# Side-chain replacements in a minibinder directed at the WAC domain of yeast YPL216W

Target sequence: ETPWVIKESSERINDYDSDLKKLDFYKRDIFTCEISGKDGLSYFKALKSEEQHREKVRYLLPKELRKAIANFANFSPIRKVGHLVESAFQRFSNRFFIGDTVCLKTIQK

Starting minibinder sequence: MSEEEGLSPAERRARREARRALRYFIQELIIDEIVAAIERHPGRDPAEIVARTLEEYFGLSDLLADPDNLSFLRRLEDRLGFPVFHILQ

Folding the sequences together gives this model.
């Protein structure tokens, strides 16, 4: 049983682009800023909020930690994203709160 | 106050913020993977690459039911510039 259907070539997708963004769907307040956690945002408001908060991700996840997380994710046998995130959080959160409090100190500073 | 001590409100907030940042970063890694796959295969239908990757990471049967997936799909759609939500129906 095929779990998905490929509907279209890139040409059909291009035809939908501008019209879809005018639809009521993009005005619905069903999205969340994944960085701040603020919910009830419309499509573009959520995108703008994430752009405004992107430096917070770099502050909370220093470069060396981001490299370690990327390596972990790349070699992980876990494929479902929710499980992957939880696995990564368990793997790395104790390291940061024990050996480096950058996440906590950065937030309080 | 006389309640037993646990994690402070500030510590609980910091953990939640760290988890969100981690989820955001991992999702960006997945989006980067999709973009790279499309770029590596210019003769292939990008919608097929997207659908295959989404099935792997999310499972298509539950994809639109979880509000957290909607926000990921929004970021993916904006990054790719085509109507991801319509290729999944």
């Amino acid at each position: 049983e095929t779990p998905w259907v490929i509907k279209e070539s890139s040409e059909r997708i291009n035809d939908y682009d501008s019209d879809l963004k005018k639809l009521d769907f993009y005005k619905r307040d069903i999205f969340t800023c994944e960085i701040s956690g603020k919910d009830g945002l419309s499509y573009f408001k959520a995108l703008k909020s994430e752009e405004q908060h992107r430096e917070k991700v770099r502050y909370l996840l220093p470069k060396e930690l981001r490299k370690a997380i990327a390596n972990f994710a790349n070699f992980s046998p876990i494929r479902k994203v929710g499980h992957l995130v939880e696995s990564a959080f368990q793997r790395f959160s104790n390291r940061f709160f024990i050996g480096d409090t950058v996440c906590l100190k950065t937030i309080q500073k | 106050m006389s309640e037993e001590e646990g994690l402070s409100p500030a510590e609980r907030r910091a953990r939640r913020e760290a988890r969100r940042a981690l989820r955001y970063f991992i999702q960006e890694l997945i989006i980067d993977e999709i973009v790279a796959a499309i770029e590596r295969h210019p003769g292939r239908d990008p919608a097929e690459i997207v659908a295959r990757t989404l099935e792997e990471y999310f499972g298509l049967s539950d994809l639109l039911a979880d509000p957290d997936n909607l926000s990921f799909l929004r970021r993916l759609e904006d990054r790719l510039g085509f109507p991801v939500f319509h290729i999944l129906q």

The target was the WAC domain of YPL216W, a putative ISWI chromatin-remodeling complex subunit from Saccharomyces cerevisiae. Helix 2 of the 89-residue binder initially lay along a hydrophobic surface that included target Val57, Leu61, Ile69, Val85 and Phe89. Helix 3 met target Arg79 to Val81, while helix 5 faced target Phe31, Tyr43, Leu47 and the acidic Glu34 and Glu50.

All structures and binding effects described here were computed rather than measured. Each design was made from, and compared with, the best sequence up to that point, termed the baseline.

## R20N and R74N

In silico, the affinity of the R20N/R74N design probably declined relative to the baseline. Binder Arg74 had formed a salt bridge with target Glu50 and hydrogen bonds with Thr32 and Tyr43; the shorter, neutral Asn74 made none of these. Binder Asn20 only grazed target Ser36 and Gly37, where arginine had rested. Lost reach at either position may have mattered, and neither replacement was kept.

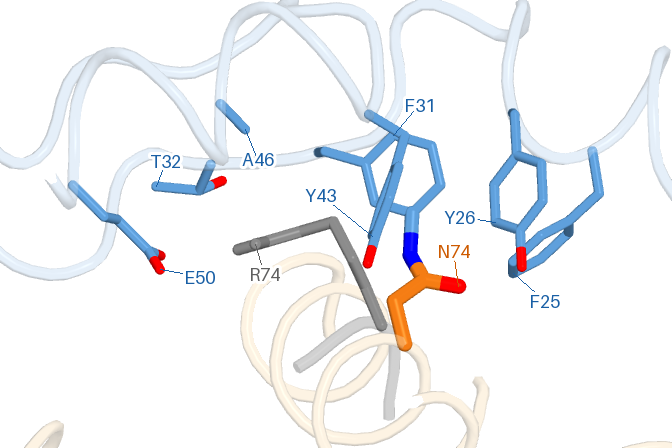
R74N near target Phe31, Thr32, Tyr43 and Glu50, with the old side chain gray, the new one orange and target residues blue. In every panel, a dashed line is a polar contact in that particular model; the text follows the consensus of the predictions, so the two can differ.

## F58A and L70M

According to the structural model, F58A with L70M left binding essentially unaffected. Removing the binder's Phe58 ring gave up packing against target Val81, while the flexible Met70 retained target Phe31 and added Phe25. These changes may have offset each other, or both may have been minor. The baseline stood.

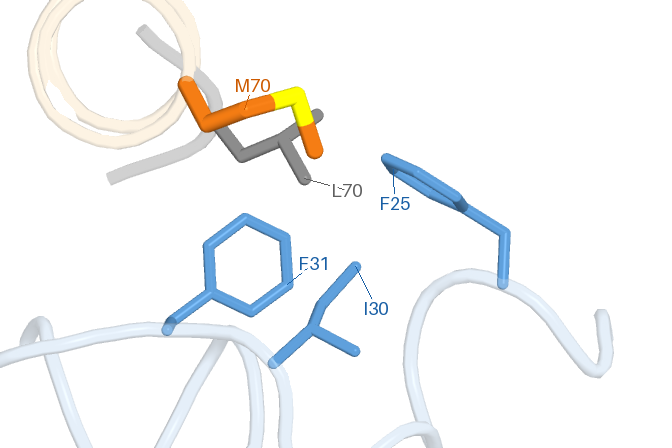
L70M beside target Phe25, Ile30 and Phe31.

## A21I and P83R

With A21I and P83R, the predicted association seemed to hold. Binder Ile21 added target Ile35 to the hydrophobic neighbors of alanine. Binder Arg83 reached target Trp4 and hydrogen-bonded to Tyr26, whereas proline had only brushed Tyr16. However, the binder moved and its Arg23 lost a salt bridge to target Glu34. The pair was not retained.

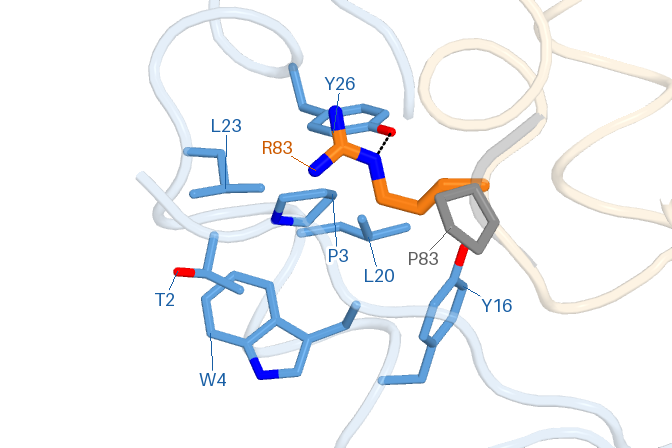
P83R near target Trp4, Tyr16 and Tyr26, with the old binder superimposed on the new pose.

## E11Y and Y24Q

The computed binding call for E11Y with Y24Q was no change. Binder Tyr11 lay against target Ile98, Leu104 and Ile107, where glutamate had made little contact. Binder Gln24 kept target Ile35 and Val57 but lost the tyrosine's contact with Glu50. Aromatic surface was thus added at one site and removed at another, and the baseline remained.

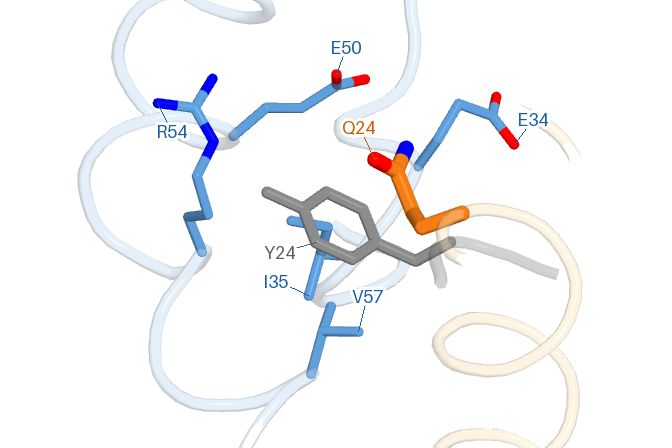
Y24Q among target Ile35, Glu50 and Val57.

## E17A and P83R

In this binder, E17A with P83R did not appreciably alter predicted binding. Binder Ala17 gave up the glutamate's salt bridge to target Lys56, while Arg83, replacing a scarcely engaged proline, formed one with target Asp19. One ion pair may have compensated for the other. Neither replacement was carried forward.

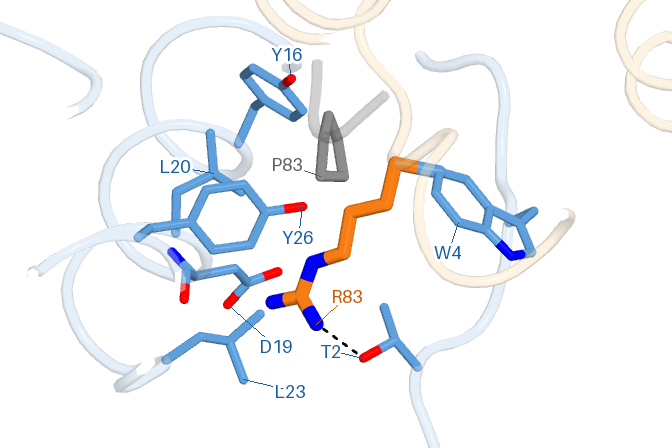
P83R with target Thr2, Trp4, Asp19 and Leu23.

## E77L and F82Y

In silico, the affinity of the E77L/F82Y design was on par with the baseline. Binder Leu77 could not reproduce the glutamate's hydrogen bonds to target Tyr26 and Tyr43 and instead met target Trp4. So did binder Tyr82, where phenylalanine had lacked a consistent partner. This exchange of polar for nonpolar contact was not adopted.

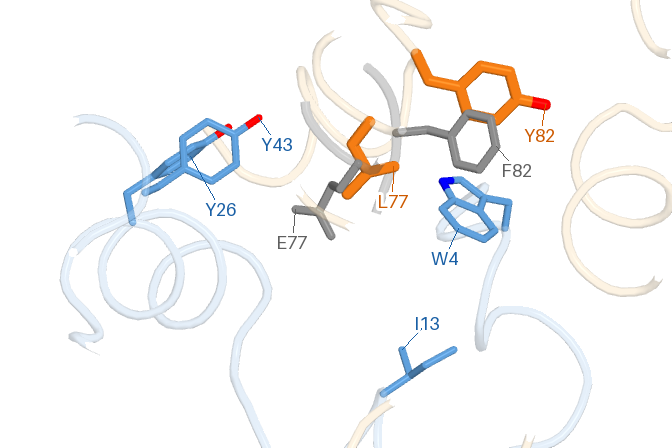
E77L and F82Y with target Trp4, Tyr26 and Tyr43.

## E56K and L70Q

According to the structural model, E56K with L70Q left binding about the same. Charge reversal at binder position 56 removed the salt bridge to target Arg79, leaving a backbone hydrogen bond in its place. Binder Gln70 touched target Phe31, as leucine had. A new salt bridge between binder Glu39 and target Lys7 may have compensated. The baseline was unchanged.

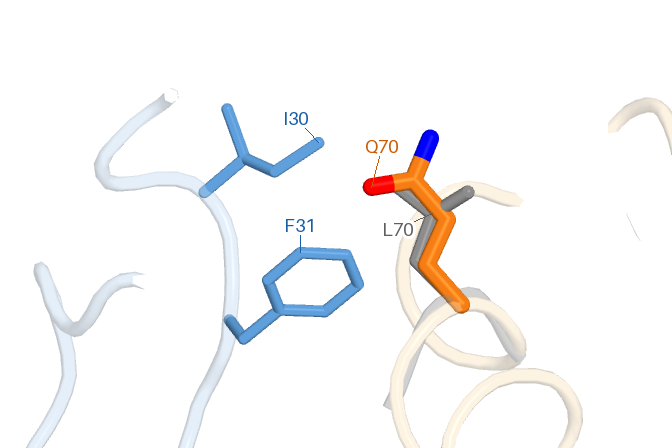
L70Q next to target Ile30 and Phe31.

## E11Y and E17Y

With E11Y and E17Y, the modelled association deteriorated, and both were discarded. The previously peripheral binder position 11 now met target Phe97, while Tyr17 exchanged the salt bridge to target Lys56 for contact with Ile107. The binder also moved, separating its Tyr57 and Phe58 from target Val81. Earlier designs had tolerated both Tyr11 and loss of that salt bridge, so the rearrangement may have been the greater cost.

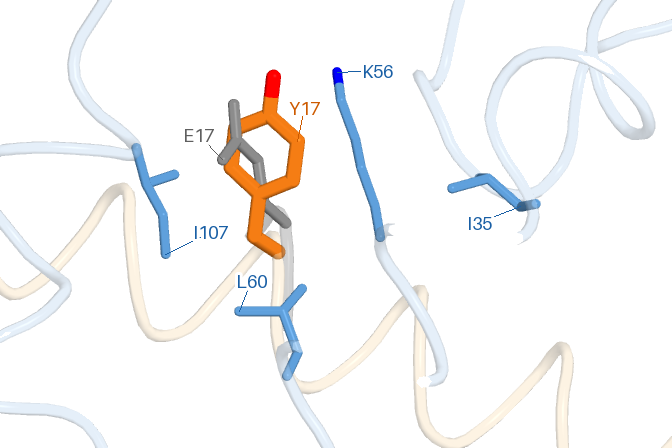
E17Y with target Lys56, Leu60 and Ile107.

## L70Y and S71L

The computed binding call for L70Y with S71L was a gain, and this design became the baseline. Binder Ser71 had hydrogen-bonded to target Thr32 and Glu34; in the repositioned complex, Leu71 nestled against target Tyr43, Ala46 and Leu47. Binder Tyr70 met target Phe25 and Tyr26 instead of Phe31, which binder Pro67 now covered. Burial of this aromatic and aliphatic surface plausibly outweighed the lost hydrogen bonds, although neither replacement was tested alone.

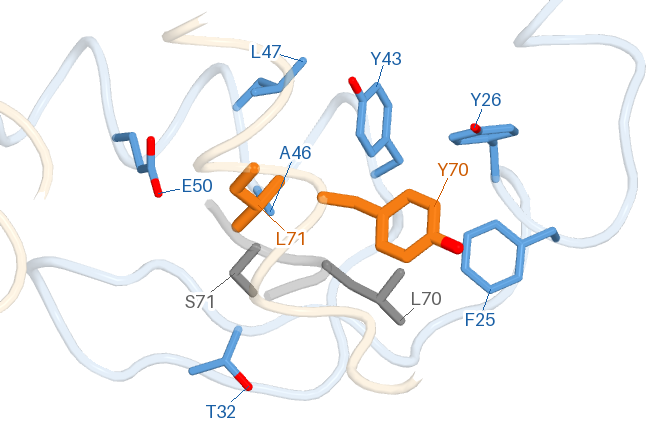
S71L and L70Y with target Phe25, Tyr26, Tyr43, Ala46 and Leu47.

## A18V and L64A

In this binder, A18V with L64A slightly boosted predicted binding, and both were carried forward. Binder Val18 preserved the alanine's contact with target Phe96 and added Phe89, suggesting that a small branched side chain filled the space by these rings more fully. Binder position 64 had no persistent target contact before or after, though an indirect contribution could not be excluded.

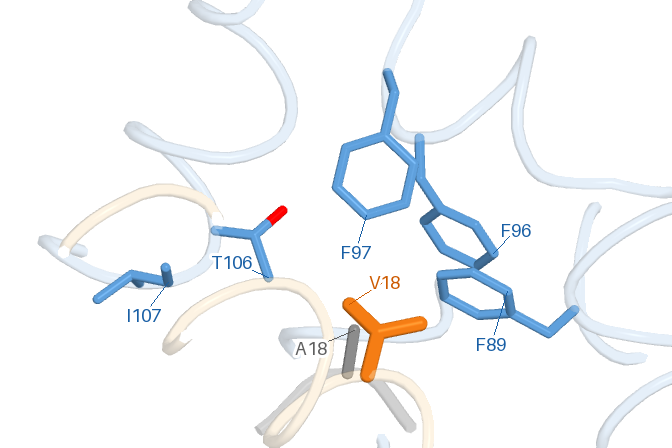
A18V beside target Phe89 and Phe96.

## Y57R and P83G

In silico, the affinity of the Y57R/P83G design was comparable to that of the baseline, which was retained. Binder Arg57 kept the tyrosine's main-chain hydrogen bond to target Val81 and bonded to the backbone of Ile78 and Arg79, but brought its positive charge near that of Arg79. Binder Gly83 traded the proline's packing against target Tyr16 for a main-chain bond to Lys7.

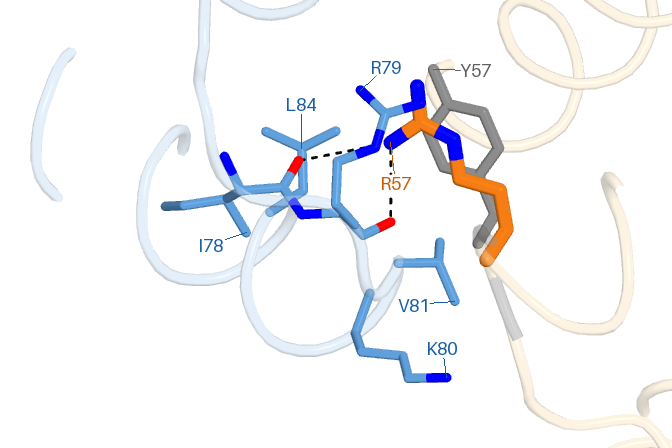
Y57R with target Ile78, Arg79 and Val81.

## Y57R and F85A

According to the structural model, Y57R with F85A slightly increased binding, and the pair entered the baseline. Binder Arg57 again bonded to the backbone of target Arg79 despite their like charges. Binder Ala85 surrendered the phenylalanine's packing against target Trp4 and Tyr16, while binder Pro83 gained target Trp4 and binder Leu71 gained target Phe31. The smaller residue may have let its neighbors settle; the contrast with the preceding design suggested that the partner replacement mattered.

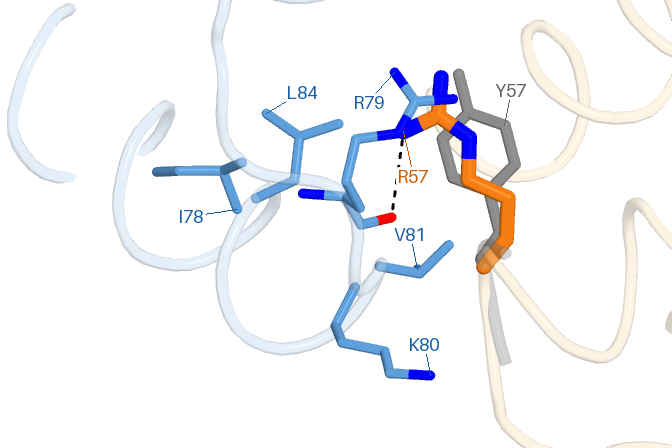
Y57R alongside target Arg79, Lys80 and Val81.

## E17Y and F82Y

With E17Y and F82Y, the predicted association appeared steady. Binder Tyr17 substituted contact with target Leu104 for the salt bridge to Lys56, and the binder's ring at position 82 moved from target Ile6 to Glu8. Both positions exchanged one partner for another, and neither replacement was kept.

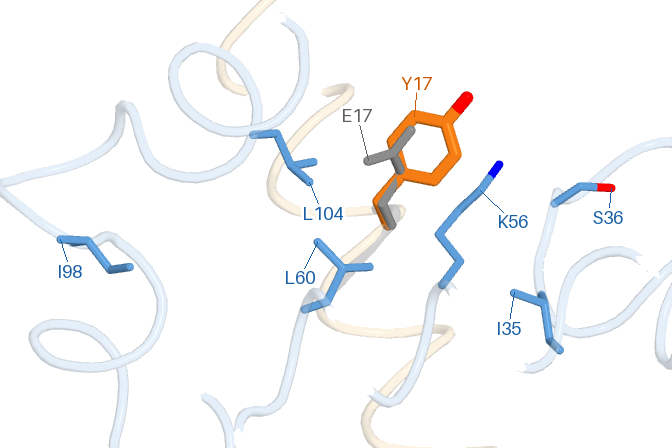
E17Y near target Lys56 and Leu104.

## A14Y and R15A

The computed binding call for A14Y with R15A was no change. Where alanine had hardly reached the target, binder Tyr14 lay among target Leu60, Phe96 and Leu104 and hydrogen-bonded to the backbone of Phe97 and Ile98. Binder Ala15 still touched target Phe89, as arginine had. The contacts did not explain the lack of benefit, and the baseline stood.

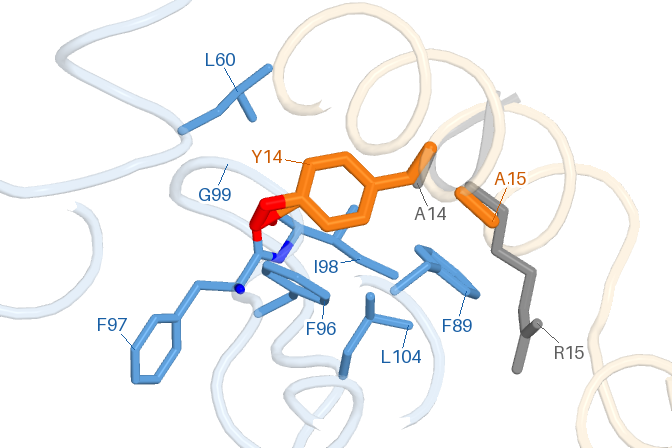
A14Y and R15A with target Leu60, Phe89, Phe96, Phe97 and Ile98.

## E11A and R57Y

In this binder, E11A with the reversion R57Y reduced predicted binding, and the design was dropped. Binder Ala11 lost the salt bridge to target Lys105 and met Ile107 and Gln108 instead. Binder Tyr57 still engaged target Arg79 and Val81, but binder Glu55 and Glu56 lost their backbone hydrogen bonds to target Lys80, and Glu56 its salt bridge to Arg79. Either the lost charge at position 11 or the loosening of helix 3 could have been responsible.

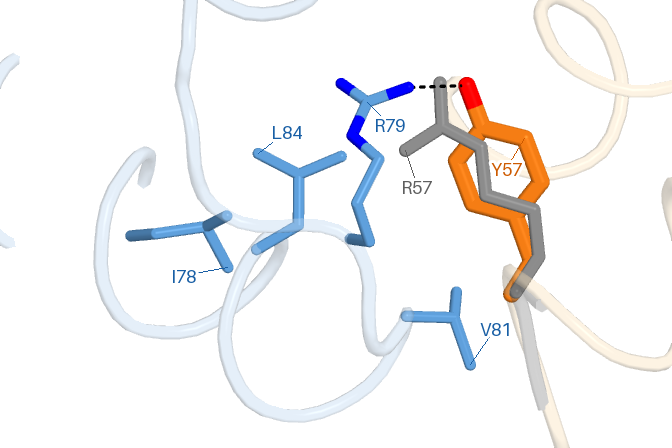
R57Y with target Ile78, Arg79, Val81 and Leu84.

## A21L and D68N

In silico, the affinity of the A21L/D68N design was level with the baseline. Binder Leu21 kept target Leu60 and reached Ile35 but lost Val57 and Leu61, so the extra bulk redistributed the packing. Binder Asn68 preserved the aspartate's bond to the target Thr32 backbone and added one to Glu34, an acid that an amide can approach without charge repulsion. The pair was not adopted.

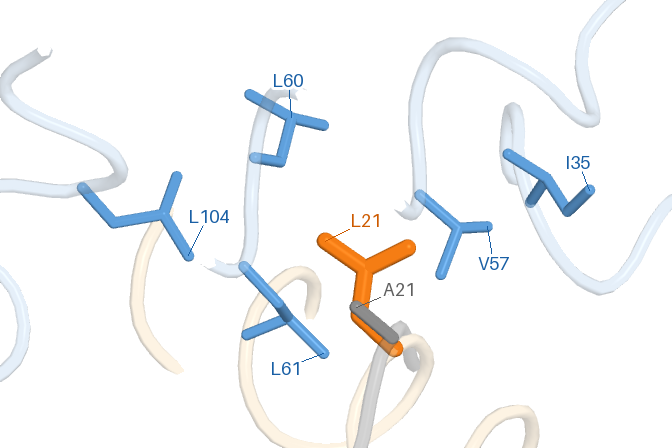
A21L among target Ile35, Val57, Leu60 and Leu61.

## E56S and P83F

According to the structural model, E56S with P83F had little effect on binding. Binder Ser56 replaced the salt bridge to target Arg79 with a hydrogen bond and kept its backbone bond to Lys80, which may have sufficed. Binder Phe83 lay against target Arg12 and Tyr16, where proline had met Trp4 and Tyr16. The baseline was retained.

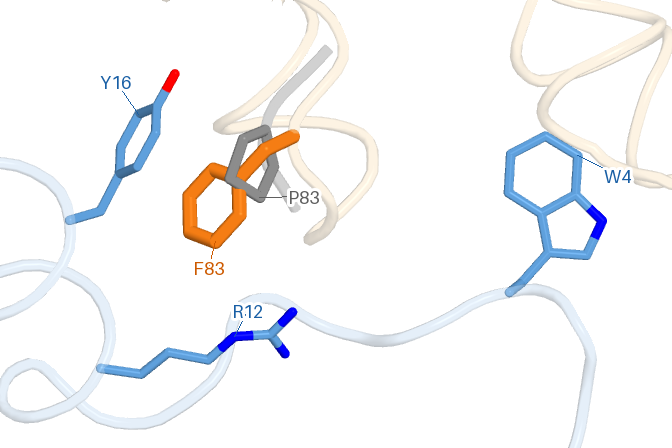
P83F with target Trp4, Arg12 and Tyr16.

## L80D and P83V

With L80D and P83V, the modelled association weakened, and neither was kept. Binder Val83 left target Trp4 but retained Tyr16 and added Lys7, Arg12 and Ile13. Neither leucine nor aspartate at binder position 80 engaged the target consistently. Elsewhere in helix 5, binder Tyr70 lost target Tyr26, and binder Arg75 lost its salt bridge to target Glu50. Aspartate, a charged and poor helix former, may have disturbed this helix, but its effect was not isolated.

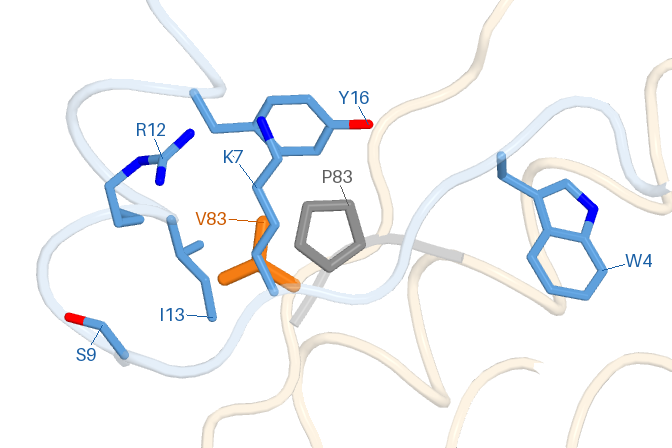
P83V near target Trp4, Lys7, Arg12, Ile13 and Tyr16.

## The design combining A18V, Y57R, L64A, L70Y, S71L and F85A

The best design overall had this sequence: MSEEEGLSPAERRARREVRRALRYFIQELIIDEIVAAIERHPGRDPAEIVARTLEERFGLSDLAADPDNYLFLRRLEDRLGFPVAHILQ

It was predicted to bind far better than the starting minibinder, and its interface was modelled with confidence.

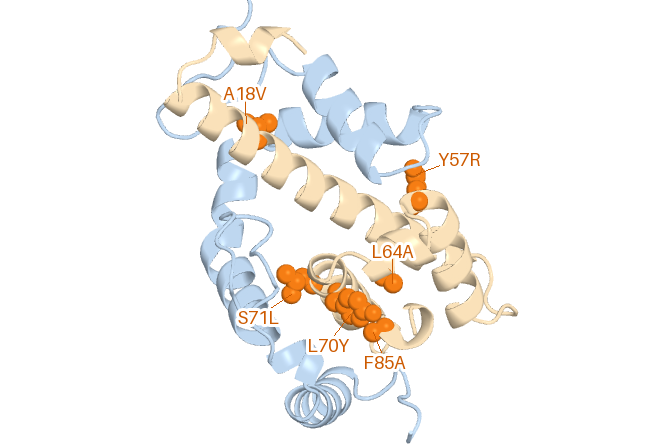
The whole final complex, with the target pale blue, the binder pale orange and side chains that differ from the start as orange spheres.

The predictions favored a hydrophobic face on binder helix 2, where Val18, Ala21, Leu22, Phe25 and Ile26 covered the target surface around Leu61, Ile69, Val85, Phe89 and Phe96. Binder Glu11, Glu17 and Arg19 flanked it with salt bridges to target Lys105, Lys56 and Glu86. Helix 3 held target Arg79 to Val81 largely through hydrogen bonds involving the backbone; binder position 56 accepted varied polar side chains, and any preference for arginine at 57 remained tentative.

The clearest predicted gain came on binder helix 5, from an aromatic residue at 70, facing target Phe25 and Tyr26, together with an aliphatic one at 71, facing target Phe31, Tyr43, Ala46 and Leu47. Smaller gains accompanied binder Val18 with Ala64, and Arg57 with Ala85.

The predictions disfavored the pairs E11Y/E17Y, E11A/R57Y and L80D/P83V, and probably the joint shortening of binder Arg20 and Arg74. Each of these designs lost interactions along helix 3 or helix 5. Designs with larger side chains at binder positions 14, 21 or 83 brought no net benefit, so additional contact alone was not a reliable route to better predicted binding.